# Shaping an antibody Fv against a sulfur carrier protein

The target was the molybdopterin synthase sulfur carrier subunit from Myxococcota: MGITVLYFAAARDHAGTSEERFEVAAGATVAGLRAQIEERHVALAGKLGQVRFARNERFVPETEVLADGDTVAVIPPVAGG

The starting binder was an antibody Fv: VH: EVKLLESGPGLVQPSQTLSLTCTVSGFSLTDFAVSWVRQPPGKGLEWIAAIWDDGSTAYNSALKSRLSINRDTSKSQVFLKMNSLQTEDTAIYFCTRLGIYLIIKYWGPGTMVTVSS VL: DIQMTQSPPSLSASLGDKVTITCQASQDVLEFLAWYQQKPGKAPRQLIRYADKLSLGTPSRFSGSGSGRDFSFSISNVASEDIASYYCLQGLTLATFGAGTKLEIK

Folding the sequences together gives this model.
């Protein structure tokens, strides 16, 4: 199933792009997607420890199950509002 | 389909308390944040308050002492109270749904509030 | 609090022109900036989210760029339906709108 990933701040700099598409297995979680991101972008390996993930603009835990066509944002820590 | 609909008193007098309700549909208040934005006639937009999916809140610093935002998740309603109204509080009040942090994604049509003696 | 300085306050353009509006934040807001179009008597509509991402239904002649503190919004091939006020919003902390830009067509 197809997932669009958006990279913010330092994650964008290390990925070398602000947006990218991934293909993941049915039933994949955010944790599984994170592993694929780190595999594709060695510069991100070990640098995603403090990031938050938003599925379709909602912050989610890494146990969140993904669906086809989802957009997942990778957001490094920022000052809260 | 995401919808937000504001309701309020229309006309209120100075020093009174404004009470506004936003009724939402197409999403759960336990999943997404809602905020309020106002616009005085002929003027710009001003963000005033937000309530997140976990019930936490934030307020515009200049208005904070007069504001309270609450919700009833079972009725899909968000409530805004503003105390000590003045004529400068005359505005269209919009209910909004937020994306990441305070980025506004969806807007209600707004409700006009006139503060006049 | 973060101030947003939006320029210019008004623009007059001919059909087919390219116009550019800018917003400058007093502090780093990363990419948490959006652009809204508001027509008289209507609620605002999001055109650009997260600095440079087109929102659903936004024509490709609209664009956004920038990060951190300096942001630009452009309309290529300005059309009569683009007559509106345009606002930037930083949404990182205690949300702040720019003062707006009124676009008129000559």
């Amino acid at each position: 199933m197809g997932i669009t990933v958006l990279y913010f701040a330092a994650a964008r700099d290390h990925a070398g792009t602000s947006e990218e598409r991934f293909e993941v297995a049915a039933g994949a979680t955010v944790a599984g997607l994170r592993a694929q991101i780190e595999e594709r972008h060695v510069a991100l390996a070990g640098k995603l420890g403090q990031v938050r993930f938003a599925r379709n603009e909602r912050f989610v835990p890494e146990t969140e199950v993904l669906a086809d066509g989802d957009t997942v944002a990778v957001i490094p820590p920022v000052a809260g509002g | 389909e995401v919808k937000l609909l504001e309701s309020g008193p229309g006309l209120v007098q100075p020093s009174q308390t404004l009470s506004l309700t936003c009724t939402v549909s197409g999403f759960s208040l336990t999943d997404f944040a809602v905020s309020w934005v106002r616009q005085p006639p002929g003027k710009g937009l001003e963000w005033i308050a937000a309530i997140w999916d976990d019930g936490s809140t934030a307020y515009n610093s200049a208005l904070k002492s007069r504001l309270s935002i609450n919700r009833d998740t079972s009725k899909s309603q968000v409530f805004l109270k503003m105390n000590s109204l003045q004529t400068e509080d005359t505005a269209i009040y919009f209910c909004t749904r937020l994306g990441i942090y305070l980025i506004i994604k969806y807007w209600g049509p707004g409700t006009m509030v006139t503060v006049s003696s | 609090d973060i101030q947003m300085t939006q320029s210019p306050p008004s623009l007059s353009a001919s059909l087919g022109d390219k116009v550019t509006i800018t917003c400058q934040a007093s502090q780093d807001v990363l990419e948490f900036l959006a652009w809204y179009q508001q027509k008289p008597g209507k609620a605002p509509r999001q055109l650009i989210r997260y600095a440079d991402k087109l929102s659903l239904g936004t024509p490709s002649r609209f664009s956004g760029s920038g990060s951190g503190r300096d942001f630009s919004f452009s309309i290529s091939n300005v059309a009569s339906e683009d007559i509106a006020s345009y606002y930037c919003l930083q949404g990182l902390t205690l949300a702040t709108f720019g003062a707006g830009t009124k676009l008129e067509i000559k």

Heavy- and light-chain residues carry the prefixes H: and L:, while target residues have none. Numbering is sequential along each chain. All structures and verdicts on binding were predictions drawn from a modeled interface, not measurements.

The site combined a hydrophobic patch (F8, F59, I75 and V78) with charged neighbors (R12, E57 and R58). In CDR-H3, H:I100 and H:Y101 covered the patch, and H:K105 formed a salt bridge with E57. From the light chain, L:E31 paired with R12, while L:Y50 lay against F8 and hydrogen-bonded to E57.

Each design was compared with the reference, the best design so far, beginning with the starting Fv.

## 1. H:G99N, L:L92N and L:T93H

With H:G99N, L:L92N and L:T93H, the design scored far below the reference. H:G99 had grazed E57, L:L92 had rested on V78, and L:T93 had lacked a stable contact. The variant could not be placed reliably on the target. Asparagine may have crowded CDR-H3 or made a poor, polar partner for V78.

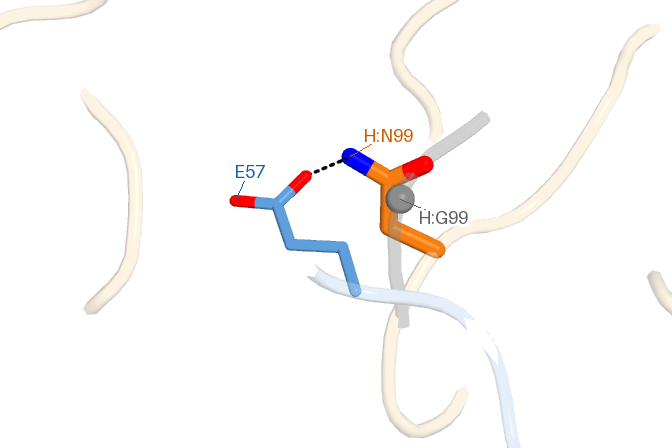
H:G99N is shown beside E57, with the old side chain gray, the new one orange and the target blue. The close-ups each come from a single predicted structure, whose polar contacts are dashed; some don't hold up in repeat predictions, and the text doesn't count them.

## 2. H:D31Y and L:K53H

The replacements H:D31Y and L:K53H scored below the reference. In CDR-H1, tyrosine lay against R58 as aspartate had. In CDR-L2, lysine had touched L6 and hydrogen-bonded to S18, whereas the shorter histidine only brushed E19. H:I100 also lost A54, E57 and F59. These losses apparently outweighed gains elsewhere, including a salt bridge from H:D53 to R52.

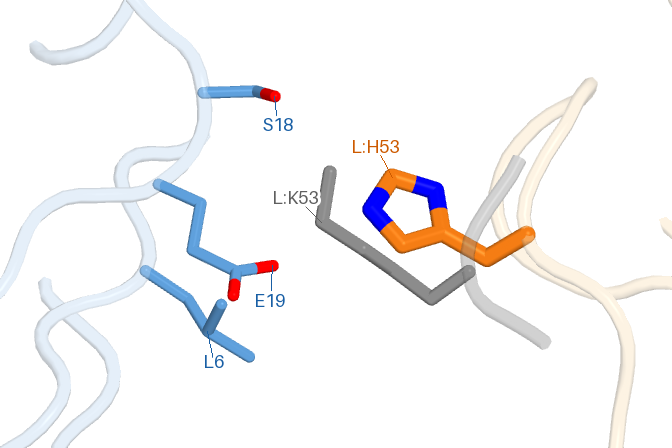
L:K53H is shown with L6, S18 and E19.

## 3. H:I100R and L:Y50I

Combining H:I100R with L:Y50I put the score far below the reference. H:I100 had nestled among F8, A54, E57, F59 and I75, and L:Y50 had engaged F8 and E57. No trustworthy pose emerged. Burying arginine in a largely nonpolar patch is probably costly, and isoleucine cannot supply tyrosine's hydrogen bond.

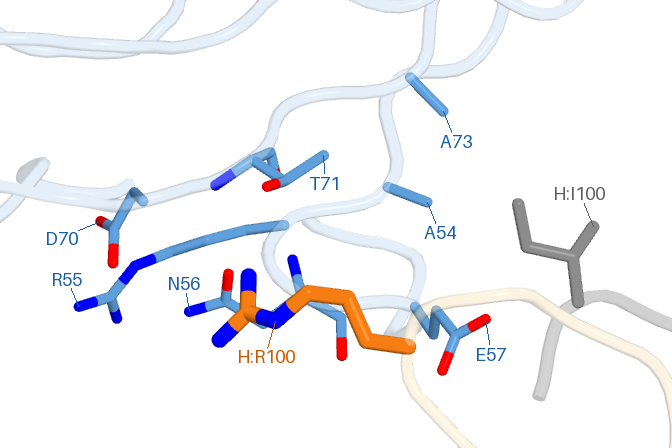
H:I100R is overlaid on the earlier pose, near residues including A54, E57 and A73.

## 4. L:R49M, L:Y50V and L:L92D

The design carrying L:R49M, L:Y50V and L:L92D scored far below the reference. Framework residue L:R49 had only skimmed E57, but valine removed the L:Y50 ring and hydroxyl that served F8 and E57. Aspartate put a charge where L:L92 had met V78. The new pose was uncertain, so these remained possible causes.

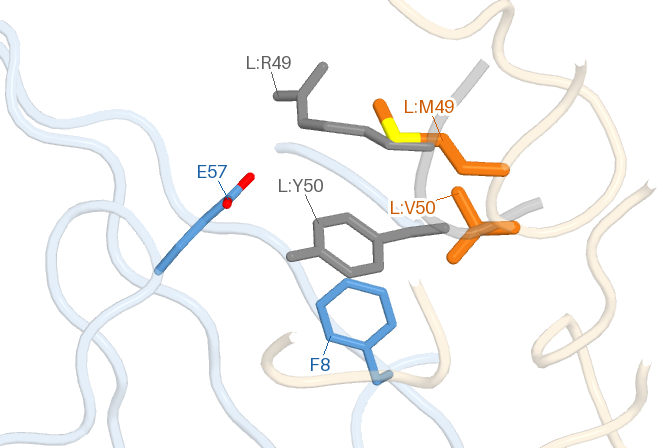
L:Y50V and L:R49M appear with F8 and E57.

## 5. H:D31M, H:Y101D and L:L30A

Together, H:D31M, H:Y101D and L:L30A scored far below the reference. Previously H:D31 had contacted R58, H:Y101 had covered F59 and V78, and L:L30 had also met V78. The variant had no dependable placement. A charged aspartate and a small alanine plausibly left the hydrophobic patch poorly covered.

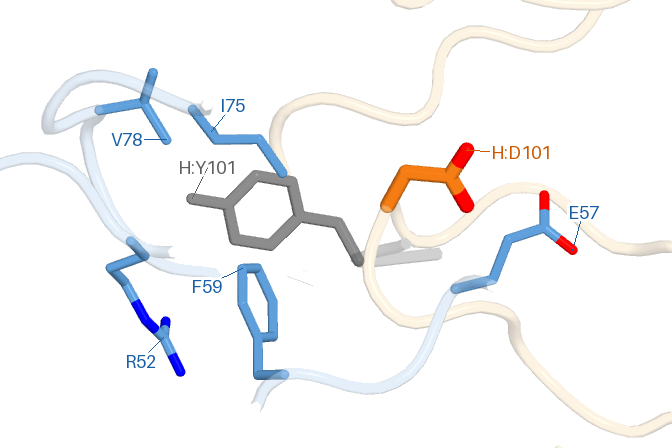
H:Y101D is overlaid on the earlier pose with R52, E57, F59, I75 and V78.

## 6. H:S56D, H:I100L and L:L30I

With H:S56D, H:I100L and L:L30I, the design scored above the reference and took its place. H:L100 kept F8, E57, F59 and I75 but released A54, while L:I30 reached A9 as well as V78. Position H:56 had no lasting contact in either form. Elsewhere, H:R97 gained a salt bridge with E57, and L:L92 eased away from V78. Shifting the side-chain branches may have refined the fit while preserving nonpolar character.

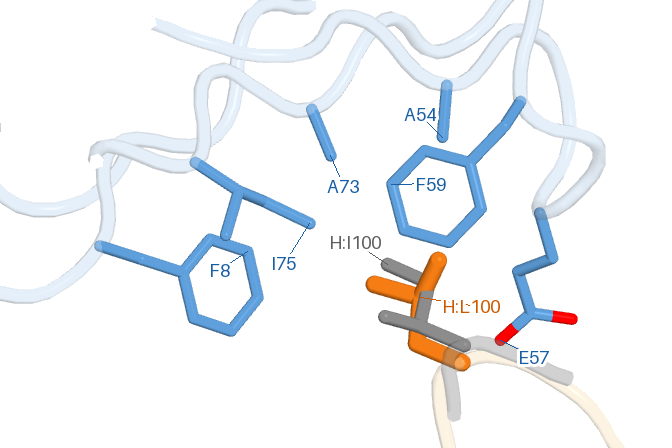
H:I100L is shown among F8, A54, E57, F59, A73 and I75.

## 7. H:G99K, L:D28E and L:R49Y

Introducing H:G99K, L:D28E and L:R49Y sent the score far below the reference. H:K99 formed a salt bridge with E57, which glycine had only grazed. L:Y49 lost arginine's faint contact with E57, and position L:28 stayed off the target. Meanwhile H:L100 lost F8, H:K105 no longer lay against E57, and L:Y50 lost its hydrogen bond. The added charge pair may have come at the expense of existing contacts.

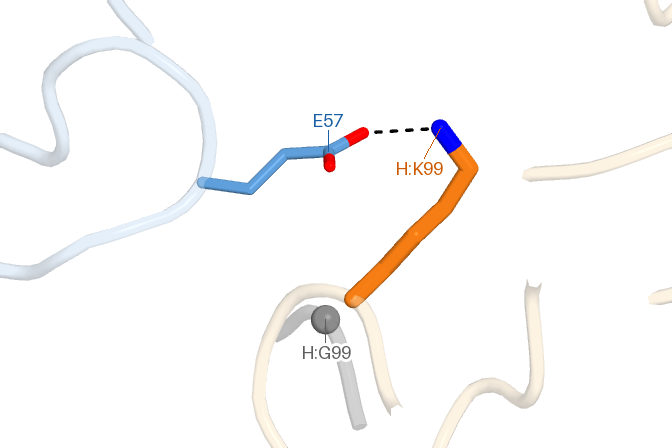
H:G99K appears beside E57.

## 8. L:E31D and L:F32Y

The CDR-L1 replacements L:E31D and L:F32Y scored below the reference. Aspartate retained the F8 contact, the hydrogen bond to the A9 backbone and the R12 salt bridge, but no longer nestled against R12. Tyrosine met F8 as phenylalanine had, and L:I30 lost A9. New polar contacts elsewhere, including H:D31 with R58, seemingly did not compensate for looser packing.

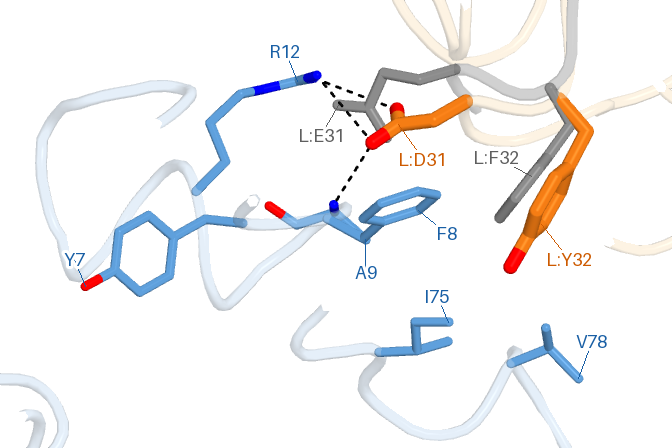
L:E31D and L:F32Y are shown with residues including F8, A9 and R12.

## 9. H:F32L and L:K53F

Pairing H:F32L with L:K53F gave a score below the reference. H:F32 had leaned on R58, whereas the smaller leucine only skimmed E57 and R58. L:F53 still lay along L6, S18 and E19, but its ring could not reproduce lysine's hydrogen bond to S18. Either loss could have mattered.

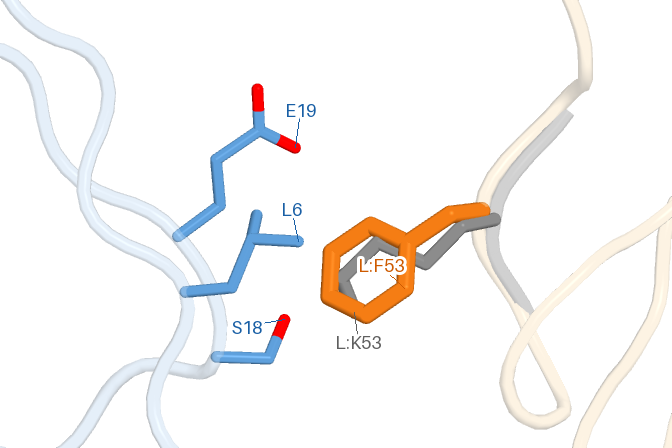
L:K53F appears with L6, S18 and E19.

## 10. H:L100I and L:I30L

The reversions H:L100I and L:I30L scored below the reference. H:I100 regained A54 but lost F8, and L:L30 held neither A9 nor V78 steadily. E57 exchanged its salt bridge with H:R97 for one with L:R49. Because H:D56 remained, the comparison supported H:L100 and L:I30 as a pair, without separating them.

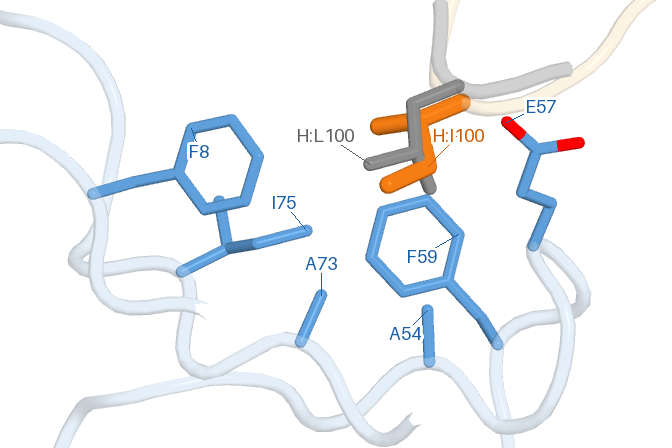
H:L100I is shown among F8, A54, E57, F59, A73 and I75.

## 11. H:L100I, L:Y50K and L:K53L

The combination of H:L100I, L:Y50K and L:K53L scored far below the reference. It altered the leucine on the hydrophobic patch, removed the tyrosine spanning F8 and E57, and removed the hydrogen-bond donor to S18. No reliable pose resulted. Although lysine complements E57 in charge, it probably could not stand in for an aromatic ring against F8.

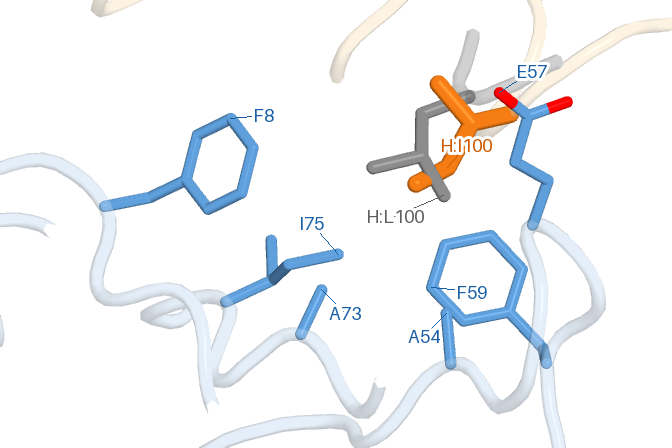
H:L100I appears with residues including F8, F59 and I75.

## 12. H:G99I, H:K105R and L:I30E

After H:G99I, H:K105R and L:I30E, the score fell far below the reference. H:G99 had sat near E57, H:K105 had paired with it, and L:I30 had covered A9 and V78. The new contacts could not be established. Arginine preserved the positive charge, but bulk at H:99 or glutamate facing nonpolar residues could have spoiled the fit.

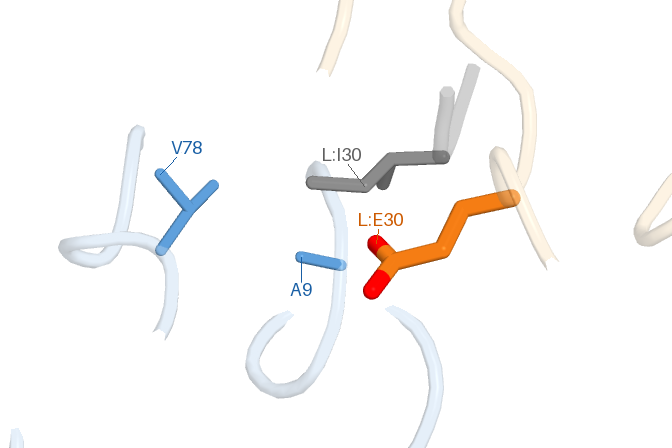
L:I30E is shown beside A9 and V78.

## 13. H:D31G, H:L100I and L:L92G

The design with H:D31G, H:L100I and L:L92G scored far below the reference. H:D31 had rested on R58, H:L100 had occupied the patch, and L:L92 had brushed V78. The variant's placement was unresolved. Glycine removes side-chain contacts and may also have loosened both loops, compounding any cost of the isoleucine.

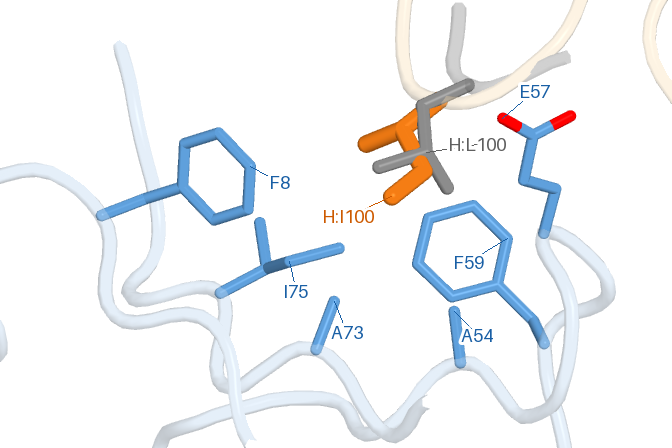
H:L100I is drawn with residues including F8, E57 and I75.

## 14. H:W52F and H:D56S

The CDR-H2 replacements H:W52F and H:D56S scored above the reference, and both were carried forward. Neither position touched the target consistently, before or after. H:F32 gained a contact with E57, perhaps through a loop adjustment, but the contacts did not clearly explain the improvement.

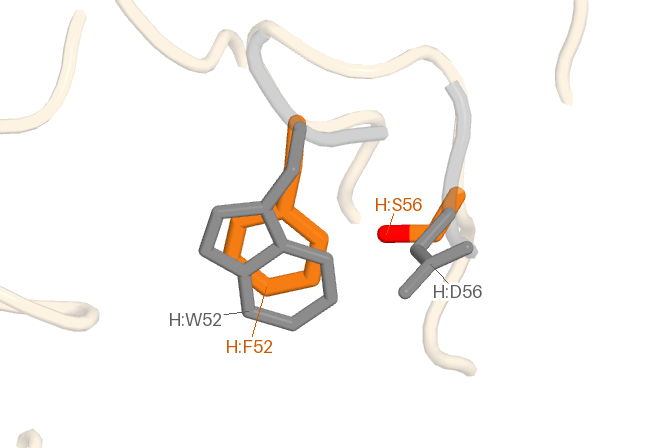
H:W52F and H:D56S are shown with no target residue close enough to draw.

## 15. L:F32T and L:Y50D

Making L:F32T and L:Y50D left the design far below the reference. Both original rings had lain against F8, and L:Y50 had hydrogen-bonded to E57. No convincing pose was found. The smaller polar residues probably uncovered F8, and aspartate may have repelled E57.

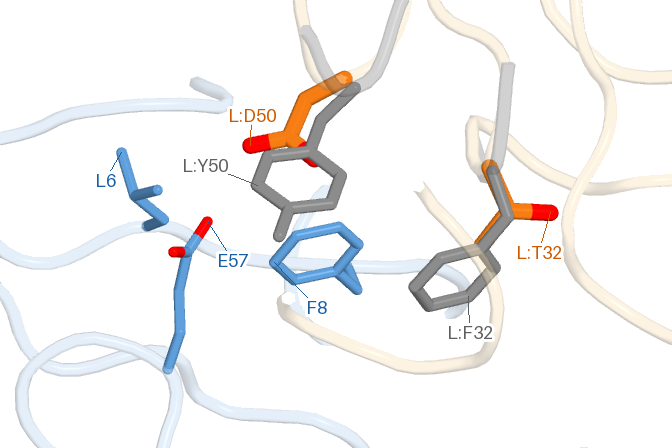
L:Y50D and L:F32T are overlaid on the earlier pose with L6, F8 and E57.

## 16. H:Y101F and H:L102Y

With H:Y101F and H:L102Y, the design scored above the reference, and both replacements were kept. In the reference, H:Y101 had contacted F59 and I75, whereas phenylalanine met I75 and V78. Position H:102 made no stable contact either way, and L:E31 gained packing against R12. A ring without a hydroxyl may suit this nonpolar surface, although an indirect effect of H:Y102 was also possible.

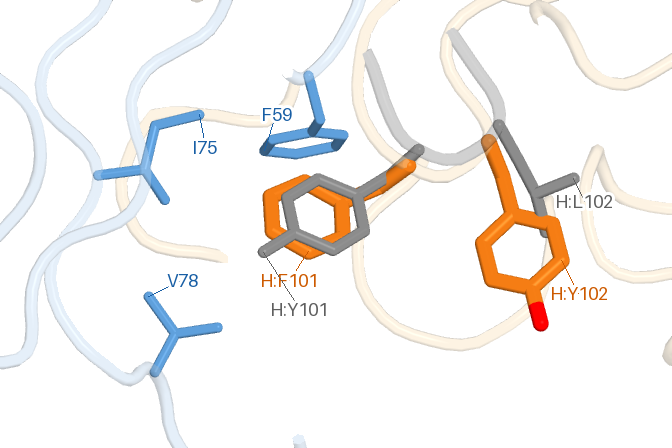
H:Y101F and H:L102Y appear with F59, I75 and V78.

## What the target wants from a binder

Design 16 was the best overall and scored far above the start, with a confidently predicted interface. It carried H:W52F, H:I100L, H:Y101F, H:L102Y and L:L30I.

Its sequence was: VH: EVKLLESGPGLVQPSQTLSLTCTVSGFSLTDFAVSWVRQPPGKGLEWIAAIFDDGSTAYNSALKSRLSINRDTSKSQVFLKMNSLQTEDTAIYFCTRLGLFYIIKYWGPGTMVTVSS VL: DIQMTQSPPSLSASLGDKVTITCQASQDVIEFLAWYQQKPGKAPRQLIRYADKLSLGTPSRFSGSGSGRDFSFSISNVASEDIASYYCLQGLTLATFGAGTKLEIK

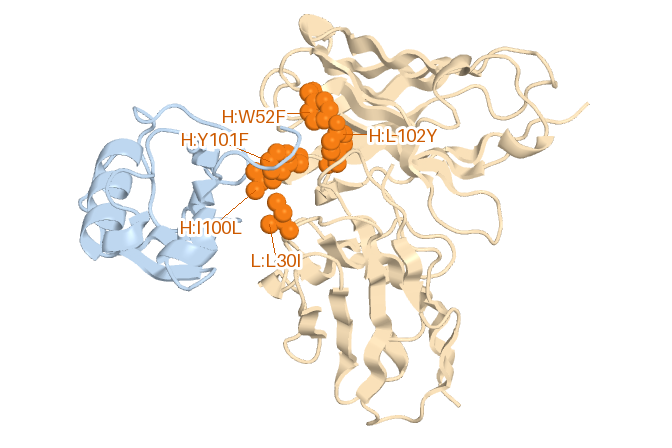
The final complex shows the target in pale blue and the binder in pale orange, with side chains that differ from the start as orange spheres.

The predictions favored a nonpolar center: leucine at H:100 against F8, F59 and I75, phenylalanine at H:101 against I75 and V78, and isoleucine at L:30 against A9 and V78. Aromatic rings at L:32 and L:50 covered F8.

Around that center, they favored matched polar partners. E57 took salt bridges from H:R97 and H:K105 and a hydrogen bond from L:Y50. R12 paired with L:E31 and L:D52, and S18 with L:K53, while H:D31 and H:F32 rested against R58.

The predictions disfavored designs that put charge on the hydrophobic patch, enlarged H:G99, or replaced L:Y50 or L:K53. Those replacements always came with others, so each warning is an inference from a recurring pattern.